Engineer: The target is the HTH-type transcriptional regulator Xre from Bacillales: MLGERLTKLRKNKKMTQQGLAKELQISRSSLSQYEINKRQPDYETLKLIANYFHVSIDYLITGNIYSESPDEMWKELLDPKTQIFFKDLQNAPEEKIDELIRFWEFIQERDKKK

The starting minibinder is: SPLEEMLEAYLSIYRRMIRKLVRRLREENPGASEEEIERRIEELEVEVWRFLPYLVREVARGASQ

Analyst: All structures and outcomes here are computed predictions, not laboratory measurements.

Engineer: What do the binder mutations E4D and L7M do?

Analyst: They are predicted to stabilize the complex, and this candidate becomes the template. On helix 1, Glu4 has no consistent partner, whereas Asp4 meets target Tyr43 and forms a salt bridge with Lys47. Met7 keeps target Tyr43 and trades Pro70 for Trp74 and Leu77. Either charge pairing or flexible hydrophobic packing could contribute.

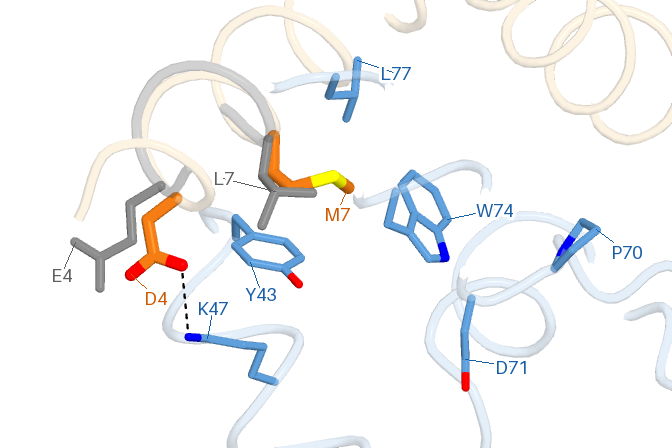
L7M and E4D, with old side chains gray, new ones orange, and target residues including Tyr43, Lys47 and Trp74 blue. The close-ups each come from a single predicted structure, whose polar contacts are dashed; the description keeps to bonds found in a majority of the models.

Engineer: What about I13H, E42L and F51S?

Analyst: Strong destabilization is predicted. In the template, Ile13 lies against target Phe86 and Leu89, Glu42 grazes target Met1, and Phe51 rests on target Leu100, Phe103 and Trp104. Making two hydrophobic contacts polar may be costly, but the candidate cannot be placed reliably, so its contacts are unknown.

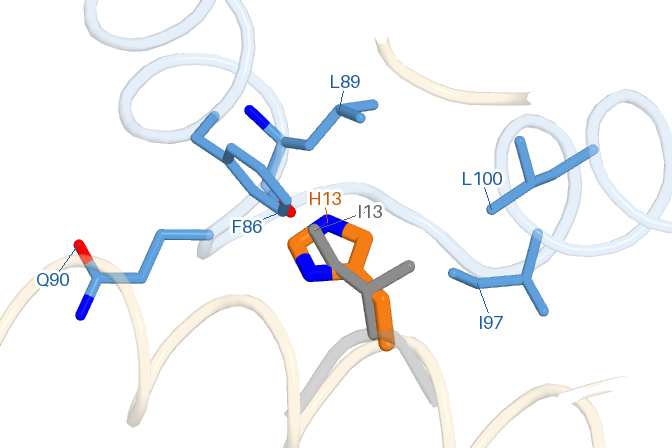
I13H with target Phe86, Leu89 and Leu100.

Engineer: And M6V, R15Y and P53N?

Analyst: These are predicted to stabilize the complex, and all enter the template. Val6 keeps target Leu77 and Gln83 but releases Phe86 and Lys87. Tyr15 retains arginine's contacts with target Gln40 and the Pro41 backbone, adding Ile61. In helix 2, Asn53 stays on target Met73 and hydrogen-bonds to the Glu68 backbone. The added aromatic packing may help, though no mutation can be singled out.

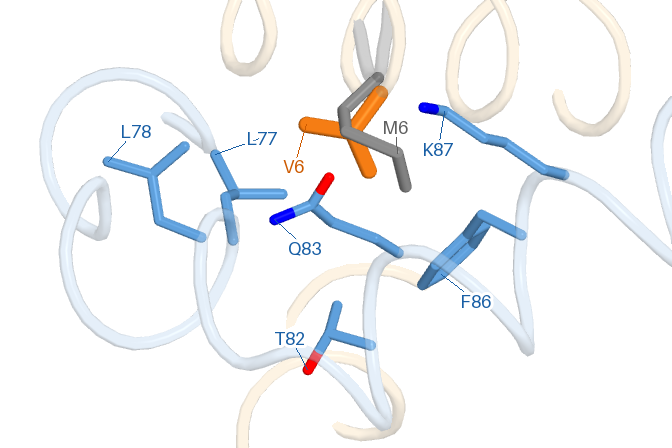
M6V with target Leu77, Gln83 and Phe86.

Engineer: How do E8N, I41M and V59R fare?

Analyst: They are predicted to destabilize the complex. Asn8 loses target Asp42, while Met41 still touches target Met1. Arg59 keeps only target Phe85, where valine also meets Lys81 and Thr82, and binder Ala60 loses its hydrogen bond to that lysine. A positive charge may be unwelcome there.

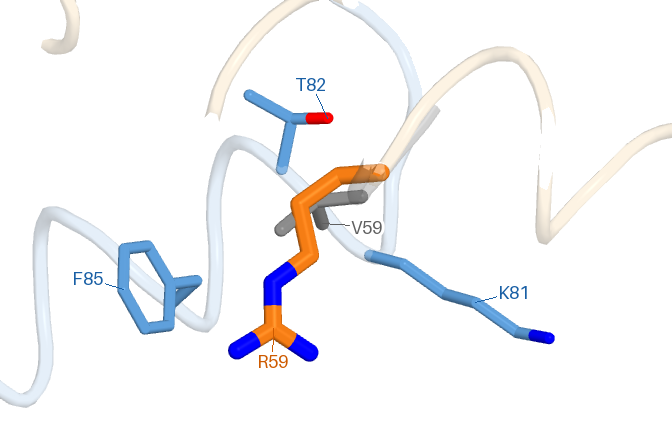
V59R with target Lys81, Thr82 and Phe85.

Engineer: What does L52S do alone?

Analyst: The prediction is a less stable complex. Both leucine and serine at this helix 2 position only brush target Phe86, so direct contacts explain little. Neighbouring binder Phe51 loses target Leu100, suggesting an indirect effect.

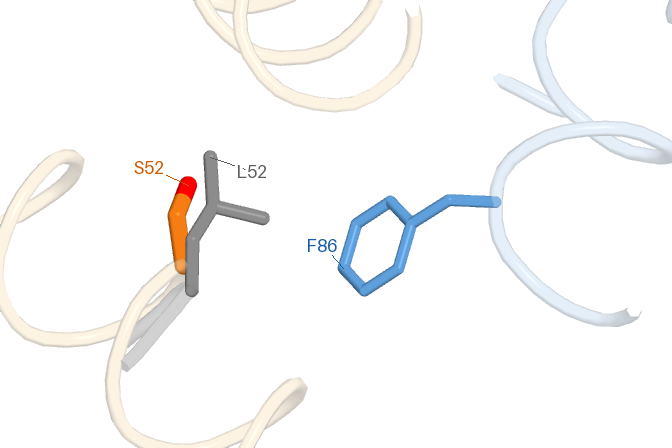
L52S with target Phe86.

Engineer: What happens with R16H, V56A and R57S?

Analyst: This candidate is predicted to destabilize the complex. Arg16 forms a salt bridge with target Glu94 and hydrogen bonds to the backbones of Leu89, Gln90 and Ala92; His16 replaces these with a hydrogen bond to Glu94. The smaller Ala56 loses target Met73, Glu76 and Leu77, and Ser57 gives up the salt bridge to target Glu68. Any of these losses might matter.

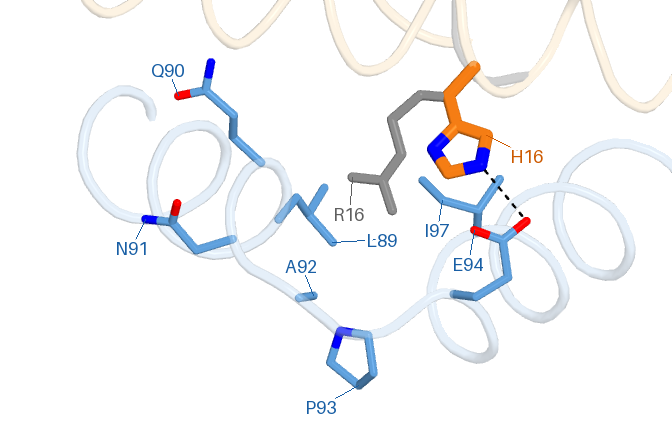
R16H with target Leu89, Gln90, Ala92 and Glu94.

Engineer: And Y14I with R16M?

Analyst: The pair is predicted to destabilize the complex greatly. Ile14 touches target Ile61, as tyrosine does. Met16 stays against target Ile97 but loses all of arginine's polar bonds. The cost could come from there or from removing the ring at binder position 14.

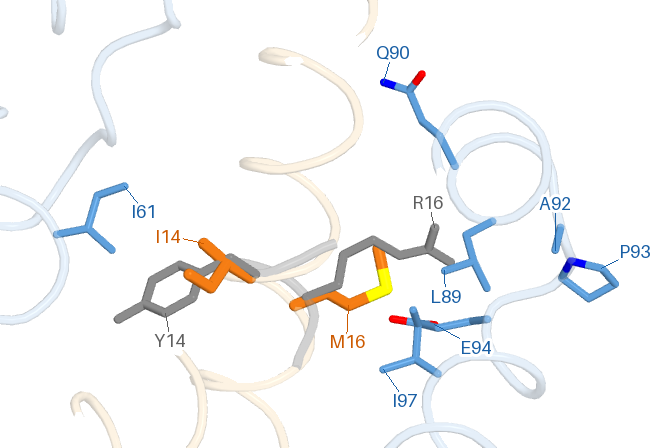
R16M and Y14I with target Ile61, Glu94 and Ile97.

Engineer: What comes of Y10M and L52N?

Analyst: They leave predicted stability much the same, and neither is carried forward. Met10 keeps tyrosine's contact with target Phe86 but loses Pro70, while Asn52, like leucine, only grazes Phe86. Binder Pro2, Asp4 and Val6 gain contacts as binder Met7 and Glu8 lose some, so the changes along helix 1 may balance out.

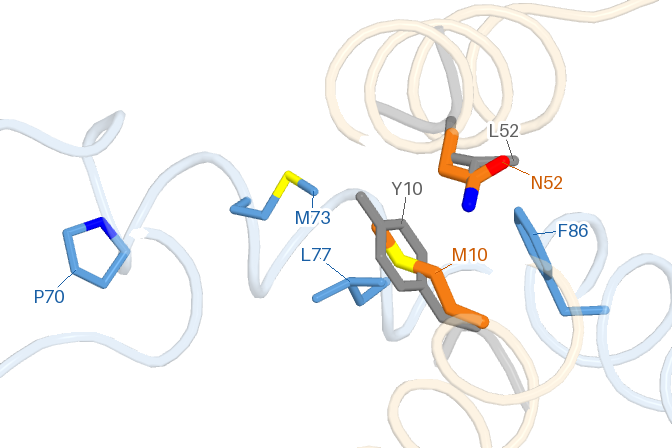
Y10M and L52N with target Pro70, Met73, Leu77 and Phe86.

Engineer: What about R16E by itself?

Analyst: Predicted stability is about unchanged, so the template stays. Glu16 loses the backbone hydrogen bonds and sits near the like charge of target Glu94. However, binder Arg19 now pairs with Glu94, possibly compensating. Arg16 thus looks replaceable, which cautions against blaming its loss alone in the candidates carrying R16H and R16M.

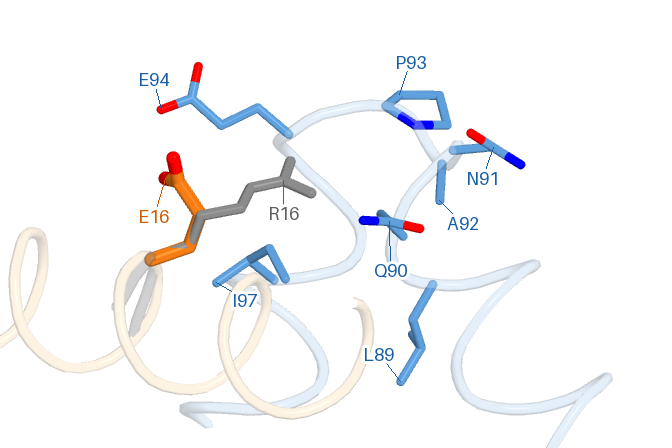
R16E with target Gln90, Glu94 and Ile97.

Engineer: How about E5W and M7F?

Analyst: A large destabilization is predicted. Trp5 lies against target Gln83 and Lys87 but forfeits glutamate's salt bridge to that lysine. Phe7 keeps target Tyr43 and exchanges Pro70 and Leu77 for Asp42, Leu46 and Trp74. Binder Leu3 changes partners too, so the bulky rings may displace the start of helix 1.

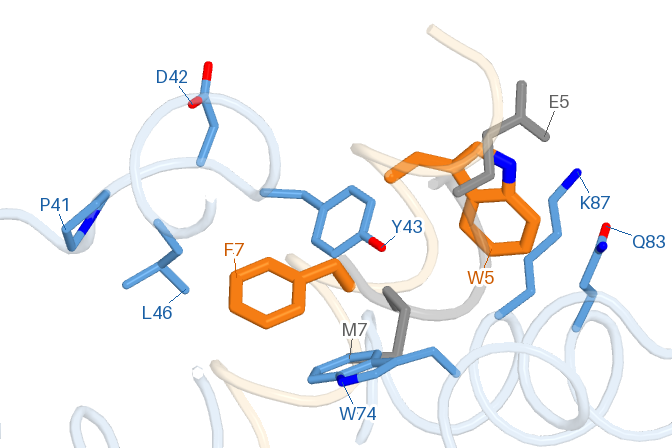
M7F and E5W with target Tyr43, Trp74, Gln83 and Lys87.

Engineer: What do M7K, Y15H and E45L give?

Analyst: They are predicted to destabilize the complex severely. Lys7 touches only target Trp74, abandoning methionine's partners. His15 holds no lasting contact, where tyrosine reaches target Gln40, Pro41 and Ile61. Leu45, on helix 2, loses the salt bridge to target Arg5. Binder Asp4 also parts from target Tyr43 and Lys47, suggesting a wider loosening.

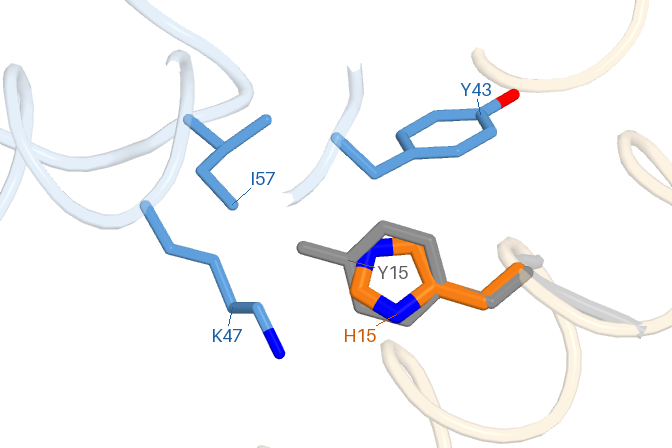
Y15H, with the old binder overlaid on the new pose, and target Tyr43, Lys47 and Ile57.

Engineer: And I13K with E45S?

Analyst: These are also predicted to destabilize it strongly. Lys13 keeps target Leu89, bonds to its backbone and reaches Leu100, but brings a charge into hydrophobic surroundings. Ser45 loses target Met1 and the Arg5 salt bridge. Burying one charge and unpairing another could outweigh the new contacts.

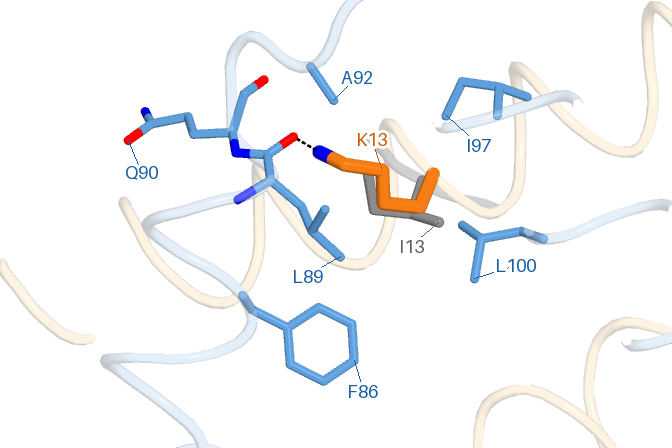
I13K with target Phe86, Leu89 and Leu100.

Engineer: What is the effect of N53A?

Analyst: It makes little difference to predicted stability, and the template keeps asparagine. Ala53 still meets target Met73 without bonding to the Glu68 backbone, so that hydrogen bond appears dispensable.

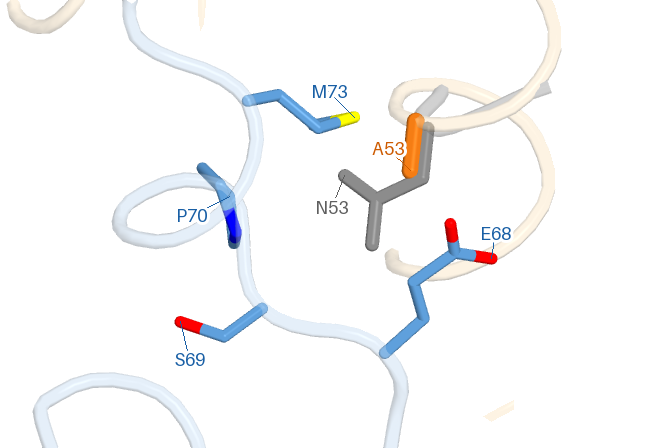
N53A with target Glu68 and Met73.

Engineer: And A9I?

Analyst: It is predicted to destabilize the complex. Ile9 has the same target neighbours as alanine: Phe86, Lys87 and Gln90. Further along helix 1, binder Arg16 loses hydrogen bonds to target Leu89 and Gln90, perhaps a sign that the branched side chain keeps the helix from settling closely.

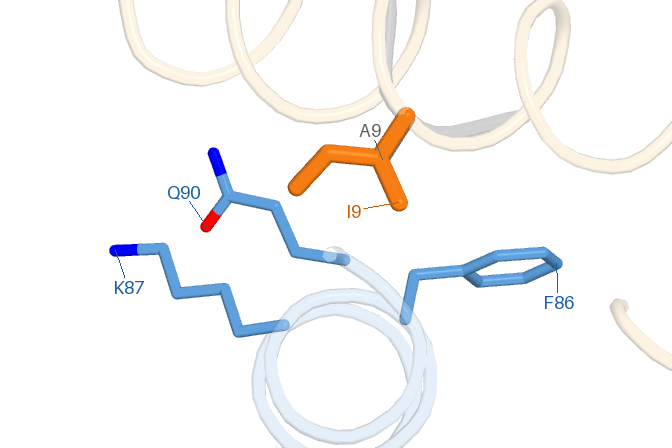
A9I with target Phe86, Lys87 and Gln90.

Engineer: How does Y10K fare?

Analyst: It is predicted to stabilize the complex and joins the template. Lys10 loses target Pro70 but stays on Phe86, where its long carbon chain can pack. Binder Pro2, Asp4 and Val6 gain contacts with target Gln83, Tyr43 and Phe86, respectively. The same gains appear in the neutral candidate carrying Y10M, so contacts alone do not explain the benefit.

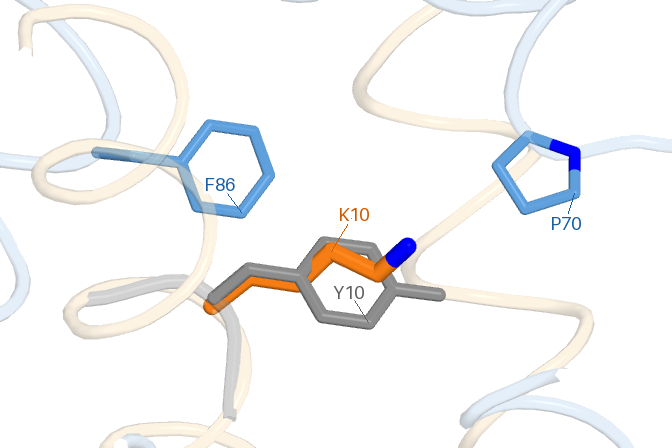
Y10K with target Pro70 and Phe86.

Engineer: What about L11F?

Analyst: Destabilization is predicted. Phe11 keeps leucine's target partners, Tyr43 and Leu46, and adds Asp42 and Ile61, while binder Tyr15 loses its packing against target Pro41. The ring may crowd this site despite touching more of it.

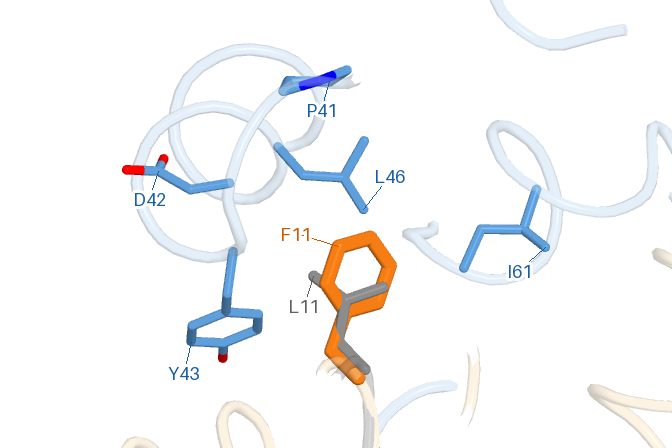
L11F with target Asp42, Tyr43, Leu46 and Ile61.

Engineer: Which design comes out best overall?

Analyst: The template carrying E4D, M6V, L7M, Y10K, R15Y and P53N, which is predicted to form a far more stable complex than the start, with a confidently modelled interface: SPLDEVMEAKLSIYYRMIRKLVRRLREENPGASEEEIERRIEELEVEVWRFLNYLVREVARGASQ

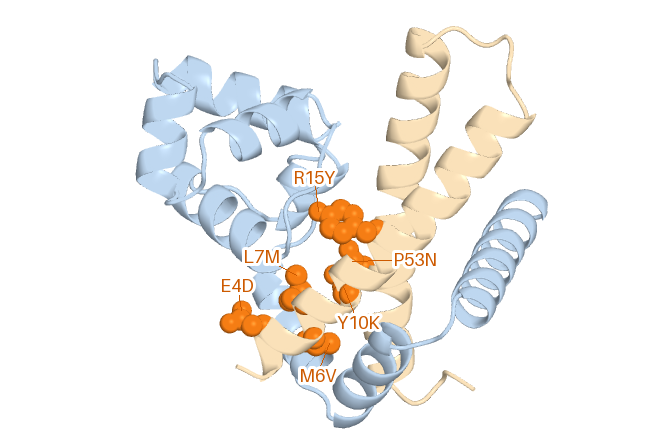
The whole final complex, with the target pale blue, the binder pale orange and the mutated side chains as orange spheres.

Engineer: What does this target want from a binder?

Analyst: The predictions favor hydrophobic packing along both helices. On helix 1, binder Val6, Met7, Leu11 and Tyr15 cover target Leu77, Tyr43, Leu46 and Pro41, while Ile13 meets target Leu89. On helix 2, binder Phe51 rests on target Phe103 and Trp104, and Val56 and Val59 cover target Met73 and Phe85. Acidic binder residues 4 and 5 pair with target Lys47 and Lys87.

Single mutations favor a small alanine at binder position 9, lysine over tyrosine at 10, and leucine over phenylalanine at 11 and over serine at 52, while 16 and 53 tolerate some change. Less certainly, combined mutations argue against large rings at 5 and 7, positive charges at 7, 13 and 59, small polar replacements for Phe51, and giving up Tyr14 or Glu45.